# Designing a minibinder for a Meridianimarinicoccus roseus methyltransferase family protein

The target is a methyltransferase family protein from Meridianimarinicoccus roseus.

Target sequence: MNTISAAAPGKPVDSQYHVNIRHDVLHLVDKNPGRVLDVGGGAGATAAYLKAEHGASYAAVADAVALPPIPEIDLYRIGDLEDEAMWASISEDAGPFDTILCLDVLEHLVDPWQAVRRCCDLLSPGGTLIVSVPNARYHKLTFPLFFKGRFTLQDSGILDRTHLRWFVRETAIDLVSQPGLDLESFEGGWYLNRARGIEKLAKAGIAPGFLFLNYFAKCRKVAAAG

Starting binder: MSVYEYFKNMFLKMGKYLKENEDPDNEEALDIIFELVIDYYMDSGKSKEEIIELIKEVVKLAGKDYEKYEKMIDEHFEEYKRRNQ

Every structure and binding effect described here is computed, not measured.

## The binder's face toward target residues R194 to I206

If the starting binder carried E22→G + E28→A, would its binding get stronger? No, it is predicted to weaken greatly, and no reliable bound structure emerges. The binder's E28, in helix 2, lies against the target's R194 and G197 and hydrogen-bonds to the backbone of R196 and G197, bonds an alanine side chain cannot make. Loop residue E22 only grazes the target's K200, but glycine could loosen that loop. Either mutation may be responsible.

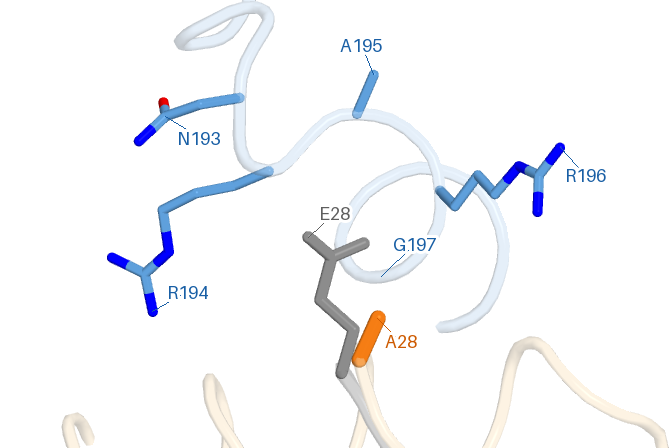
E28→A near target residues N193 to G197, with the old side chain gray, the new one orange and the target's residues blue. Dashes in these pictures mark polar contacts in a single prediction; the discussion ignores those that don't recur across predictions.

Suppose only improvements are worth keeping: does M14→Y + I32→V qualify? It qualifies; predicted binding goes up, and this design becomes the running best. In helix 1, Y14 keeps methionine's contacts with the target's L201 and I206 and adds a hydrogen bond to the I206 backbone. In helix 2, the smaller V32 still meets R194, I198 and L201, while the binder's A29 takes over contact with G197. A closer fit is plausible, though the mutations' shares cannot be separated.

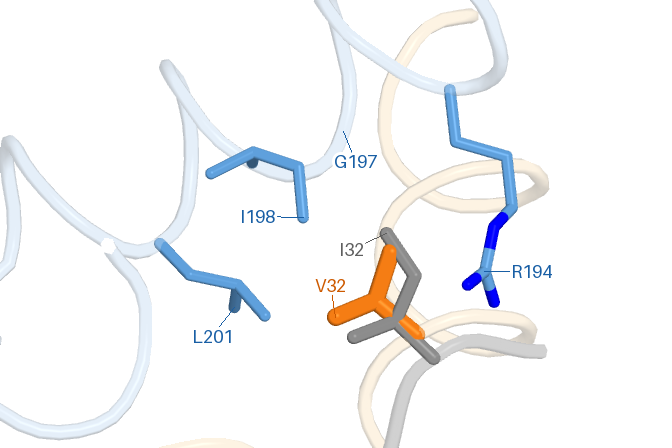
I32→V beside the target's R194, G197, I198 and L201.

## Helix 2 and the patch around the target's F147

Does A29→K + E35→T + D39→E + D43→S sacrifice binding strength? Yes, the predicted loss is large, and the binder's placement becomes uncertain. These helix 2 mutations remove E35's salt bridges to the target's K140 and R194, and D43's to K148. They also lengthen D39, which skims H139, and put a long, positive side chain where A29 nestles against G197, K200 and L201. Lost charge pairing and crowding could both contribute.

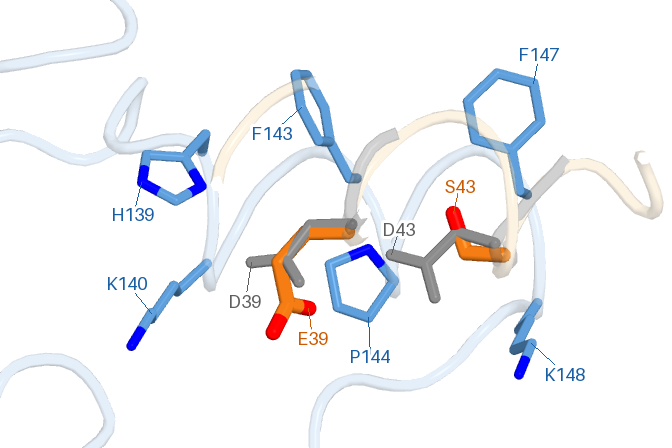
D43→S + D39→E near the target's H139, K140, F143, F147 and K148, with the variant laid onto the earlier design's pose.

How is binding affected by Y17→F + S44→D? Negatively, the prediction says. In helix 1, F17 rests on the target's K200 and A204 just as tyrosine does. At the end of helix 2, D44 nearly loses serine's contact with F147, and the binder's D43 and Y80 lose their polar links to K148. A charge beside an aromatic ring may be unwelcome, but neither mutation is tried alone.

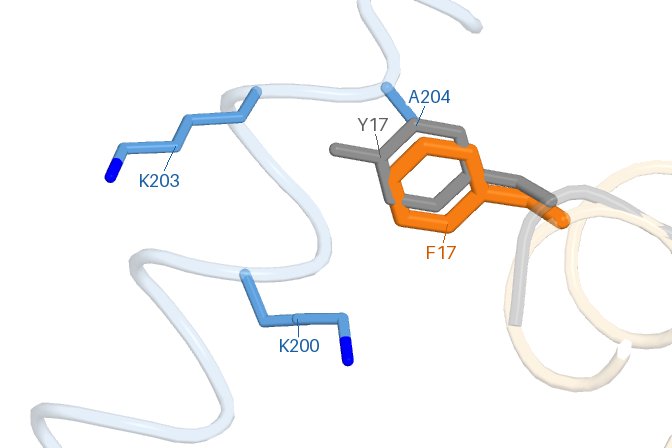
Y17→F beside the target's K200, K203 and A204.

Does D43→N hurt binding? No, it is predicted to help, and this design becomes the running best. Asparagine gives up the salt bridge to the target's K148 but keeps F143 and F147 and adds P144. Nearby, the binder's L36 and D39 settle against F143. Burying a charge is costly, so a neutral side chain of the same size probably suits this nonpolar patch better, even without the salt bridge.

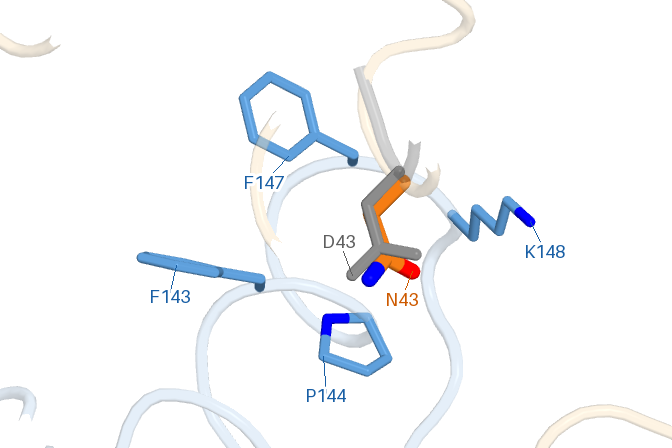
D43→N among the target's F143, P144, F147 and K148.

Would the N43→W variant bind more tightly or more loosely than the running best? More loosely, according to the prediction. Tryptophan keeps the target's F143, P144 and F147 and reaches on to K148 and R150. Yet the binder's Y14 loses its hydrogen bond, and E35 draws back from H139 and K140. The bulky ring may shift the whole binder, so that extra contact here costs fit elsewhere.

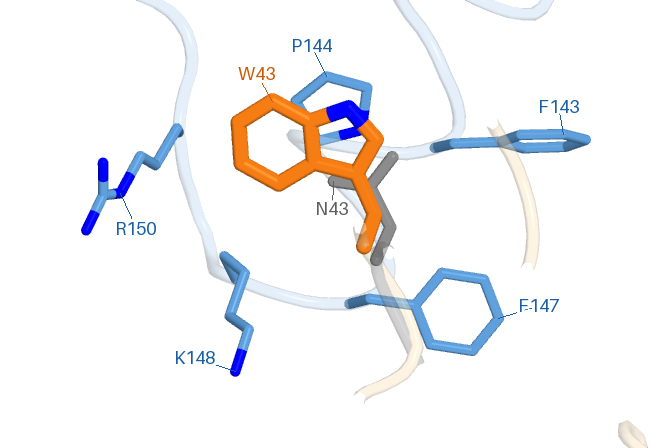
N43→W among the target's F143, P144, F147, K148 and R150.

## Helix 1 and the loop that follows it

If the binder carried E22→H, would it hold the target more strongly? No, predicted binding weakens sharply. Glutamate only brushes the target's K200, histidine makes no lasting contact, and the binder's neighboring N21 loses its backbone hydrogen bond to K200. E22 may help shape the loop or attract the lysine from a distance, though its own faint contact hardly explains so large a drop.

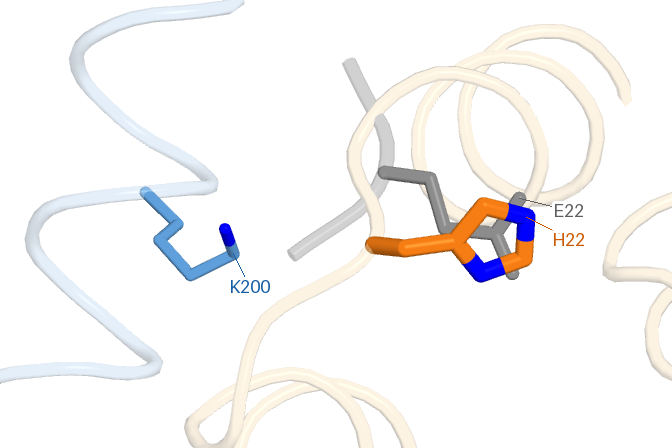
E22→H near the target's K200.

Does M10→F earn a place as an improvement? It doesn't; computed binding falls a long way. Phenylalanine keeps methionine's contact with the target's I206 and adds A207, but the binder's F7, one helical turn away, comes off F143. A rigid ring may disturb packing that flexible methionine accommodates.

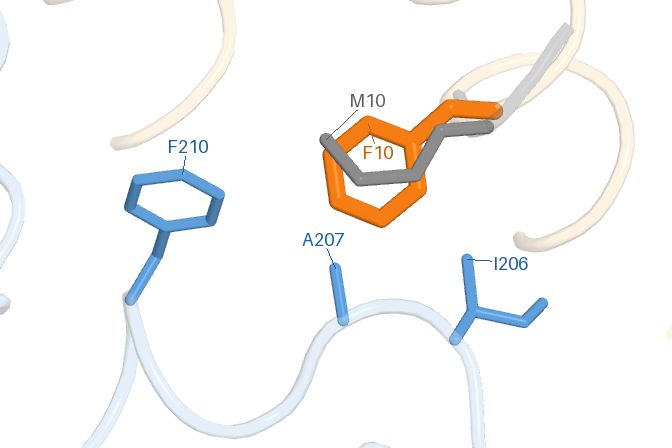
M10→F beside the target's I206, A207 and F210.

## Across the face formed by helices 1 and 2

Does Y14→M + E28→D + V32→Y + N43→E give up binding strength? Yes, a great deal of it, by prediction. M14 lacks the hydrogen bond to the target's I206, and the shorter D28 no longer bonds to the R196 and G197 backbone. Y32 gains a hydrogen bond to H139 but leaves L201, while the binder's D39 loses its hold on H139 and F143. E43 keeps asparagine's contacts but brings charge back to that patch. Any of these could contribute.

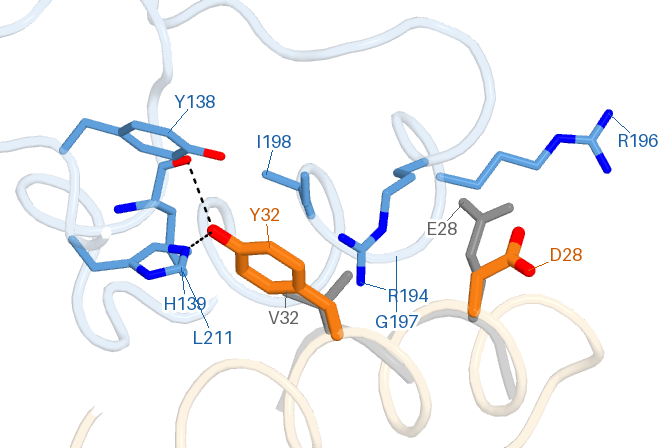
V32→Y + E28→D near the target's H139, R194, R196, G197, I198 and L211.

What does F7→S + K13→L + Y14→P + L36→A do to binding? It lowers it steeply in the prediction. L13 still meets the target's I206, but S7 abandons F143 and F210, P14 scarcely reaches L201 and I206, and A36 keeps only H139, losing F143. Much of the hydrophobic contact is stripped away, and proline may also distort helix 1.

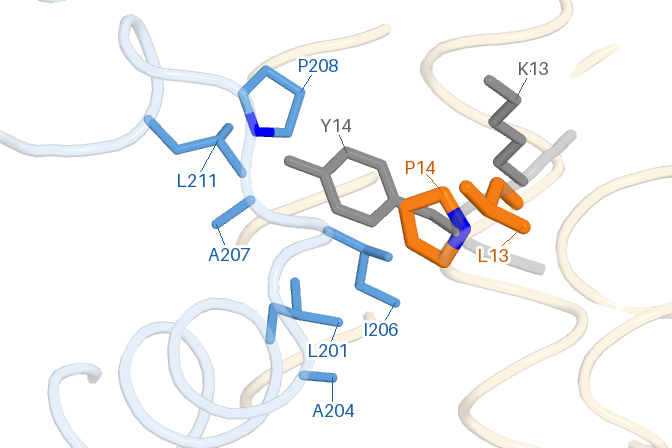
Y14→P + K13→L near the target's L201, A204, I206 and A207.

Is Y14→M + D31→E + N43→D + S44→D harmful to binding? Yes, it is predicted to hurt. E31 preserves the salt bridge to the target's R194, and D44 still touches F147. However, M14 loses I206, D43 leaves the F143, P144 and F147 patch for K148, and the binder's E35 loses its salt bridge to K140. This fits the earlier preference for a neutral residue 43, without isolating it.

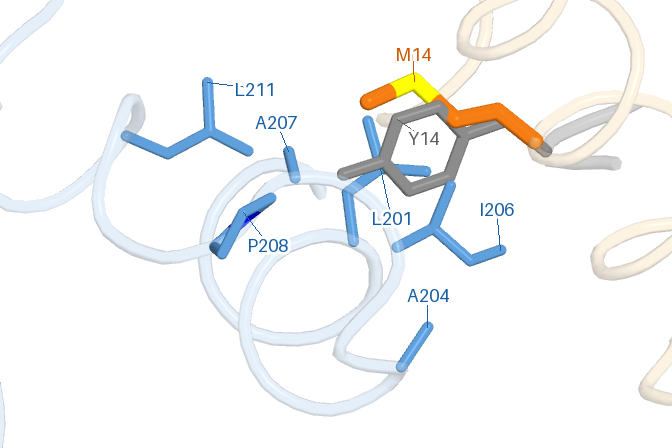
Y14→M beside the target's L201, A204 and I206.

Does the L36→I + Y40→D variant bind more tightly or more loosely? Neither; it is expected to bind about as well, so the running best stands. I36 keeps the target's H139 but loses F143. D40 gives up tyrosine's contact with F147, stays against F143 and hydrogen-bonds to H139. The binder's V3 and F7 now cover F147, while Y14 loses its hydrogen bond. Gains and losses appear to cancel.

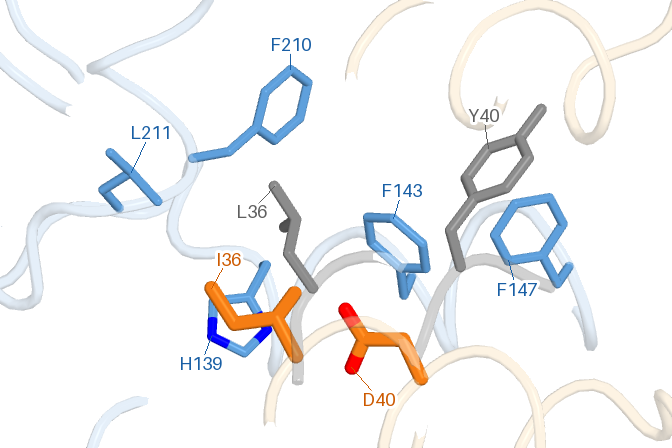
L36→I + Y40→D near the target's H139, F143 and F147.

With E22→D + E35→R, would binding get stronger? No, the modelled binding is far weaker. E35 forms salt bridges with the target's K140 and R194, whereas arginine forfeits both and sets its own positive charge beside R194. Repulsion is a likely factor, but D22 also loses the loop residue's faint touch on K200, and position 22 has already proved sensitive.

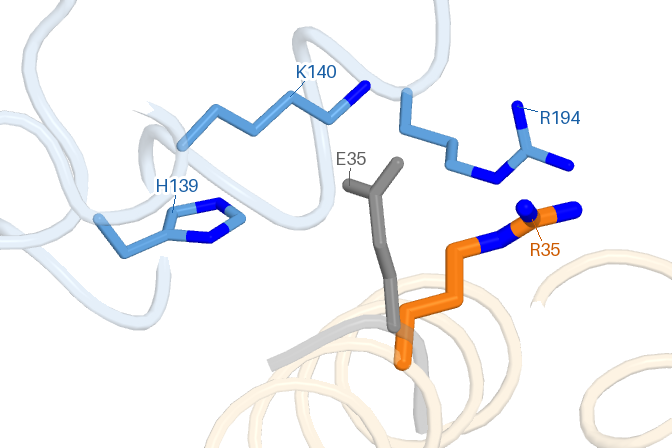
E35→R facing the target's H139, K140 and R194.

Does I33→V count as a step up? It doesn't; predicted binding is flat, and the running best keeps isoleucine. Both side chains lean on the target's L201 from helix 2, so isoleucine's extra carbon seems to add little.

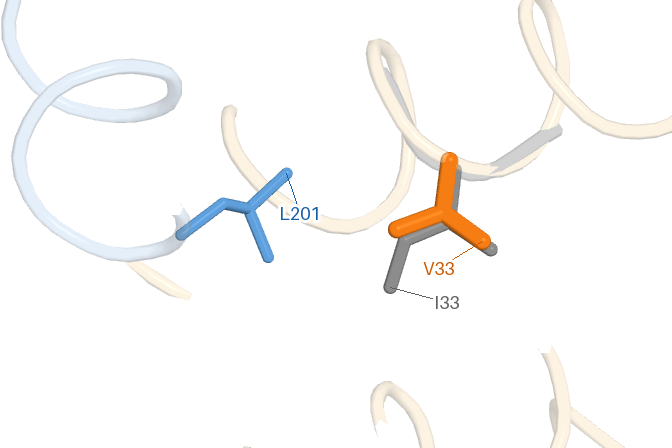
I33→V beside the target's L201.

Does Y14→I + N26→E + D31→L + R83→Y cost binding strength? Yes, the predicted cost is severe, with no dependable arrangement of the complex. The side chains replaced are Y14, hydrogen-bonded to the target's I206; N26, hydrogen-bonded to K200; and D31, paired with R194. Tyrosine at 83, in helix 4, removes a like charge beside K140, but any relief is apparently outweighed.

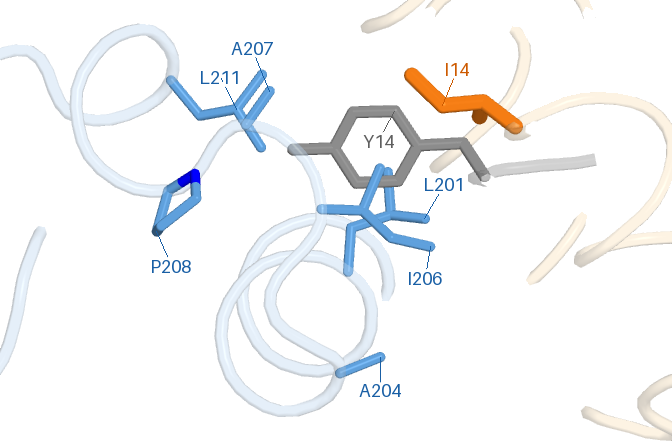
Y14→I near the target's L201, A204 and I206.

How does binding respond to Y14→L + D25→E + N26→W + N43→Y? Very negatively, in the computed result. E25 keeps a salt bridge to the target's R196 and adds one to K200, and Y43 extends to K148. But L14 loses L201 and the I206 hydrogen bond, W26 finds no stable contact, and the binder's Y17, L18 and N21 all let go of K200. The new salt bridge seems a poor exchange for that cluster.

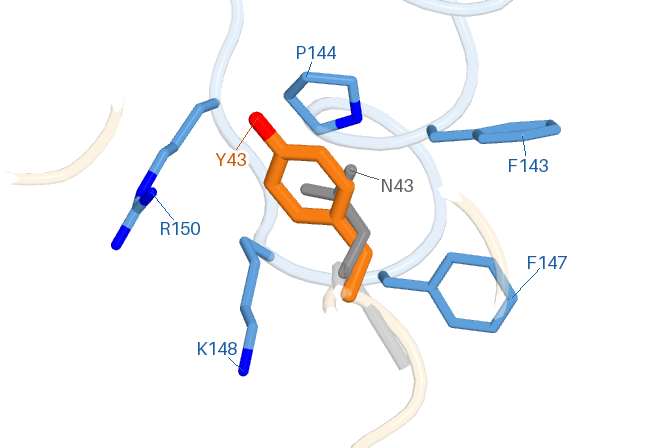
N43→Y among the target's F143, P144, F147, K148 and R150.

## The rim of the interface

Does Y6→F + E35→D + V58→I + Y80→W hurt binding? No, it helps in the prediction, and this design becomes the running best. In helix 1, F6 sits against the target's A207, which tyrosine only grazes. The shorter D35 keeps the salt bridges to K140 and R194. In helix 4, W80 loses tyrosine's hydrogen bond to K148, while N84 gains a backbone hydrogen bond to R150. I58, in helix 3, stays off the target and could affect the binder's own packing. No single mutation can claim the gain.

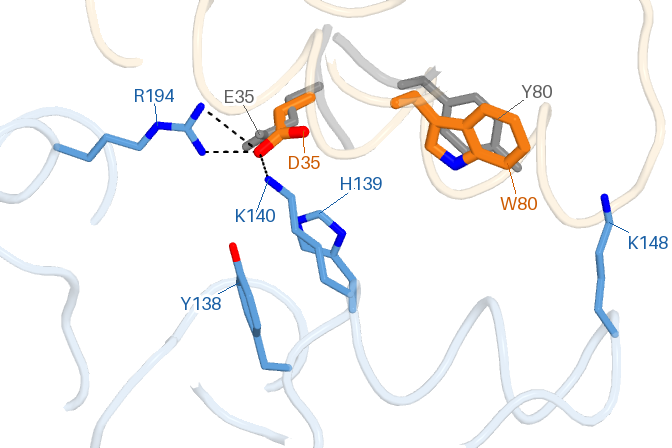
E35→D + Y80→W near the target's H139, K140, K148 and R194.

And would the D23→L variant bind more tightly or more loosely than the running best? More loosely, by prediction. Leucine still touches the target's K200 but cannot replace aspartate's salt bridge. The binder's N21 also loses its backbone hydrogen bond to K200, and N84 its bond to R150. The loop seems to need charge pairing here more than nonpolar contact.

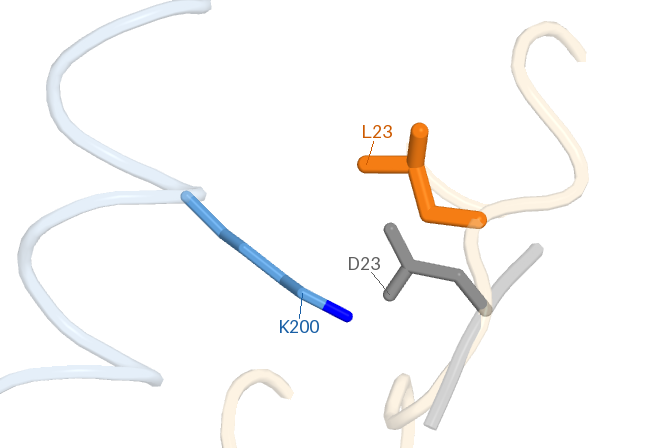
D23→L beside the target's K200.

## What this target wants from a binder

The best design overall carries Y6→F + M14→Y + I32→V + E35→D + D43→N + V58→I + Y80→W. It is predicted to bind far better than the starting binder, with a confidently modelled interface.

Final binder: MSVYEFFKNMFLKYGKYLKENEDPDNEEALDVIFDLVIDYYMNSGKSKEEIIELIKEIVKLAGKDYEKYEKMIDEHFEEWKRRNQ

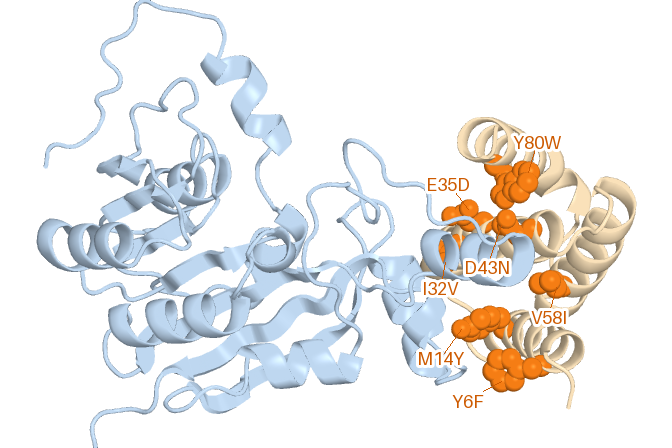
The final complex, with the target pale blue, the binder pale orange and the side chains that differ from the start shown as orange spheres.

The predictions favor a hydrophobic center. Binder residues F7, M10, Y14, V32, I33 and L36 cover the target's F143, I198, L201, I206, F210 and L211, with Y14 also hydrogen-bonding to the I206 backbone. Beside the target's F143, P144 and F147, they favor a modest, neutral asparagine at binder position 43. Valine serves about as well as isoleucine at 33, and the pair I36 and D40 is tolerated.

Around that center, they favor acidic and polar side chains facing the target's positive charges: D31 and an acid at 35 for R194 and K140, E28 long enough to reach the R196 and G197 backbone, and D23 and N26 for K200, with E22 retained in the loop.

The clearest things to avoid, each predicted to weaken binding by itself, are phenylalanine at 10, histidine at 22, leucine at 23 and tryptophan at 43. Combined mutations also argue, less directly, against a positive charge at 35, an acid at 44 and stripping away the hydrophobic center. In these predictions, a side chain that touches more of the target is a poor bargain when it dislodges contacts elsewhere.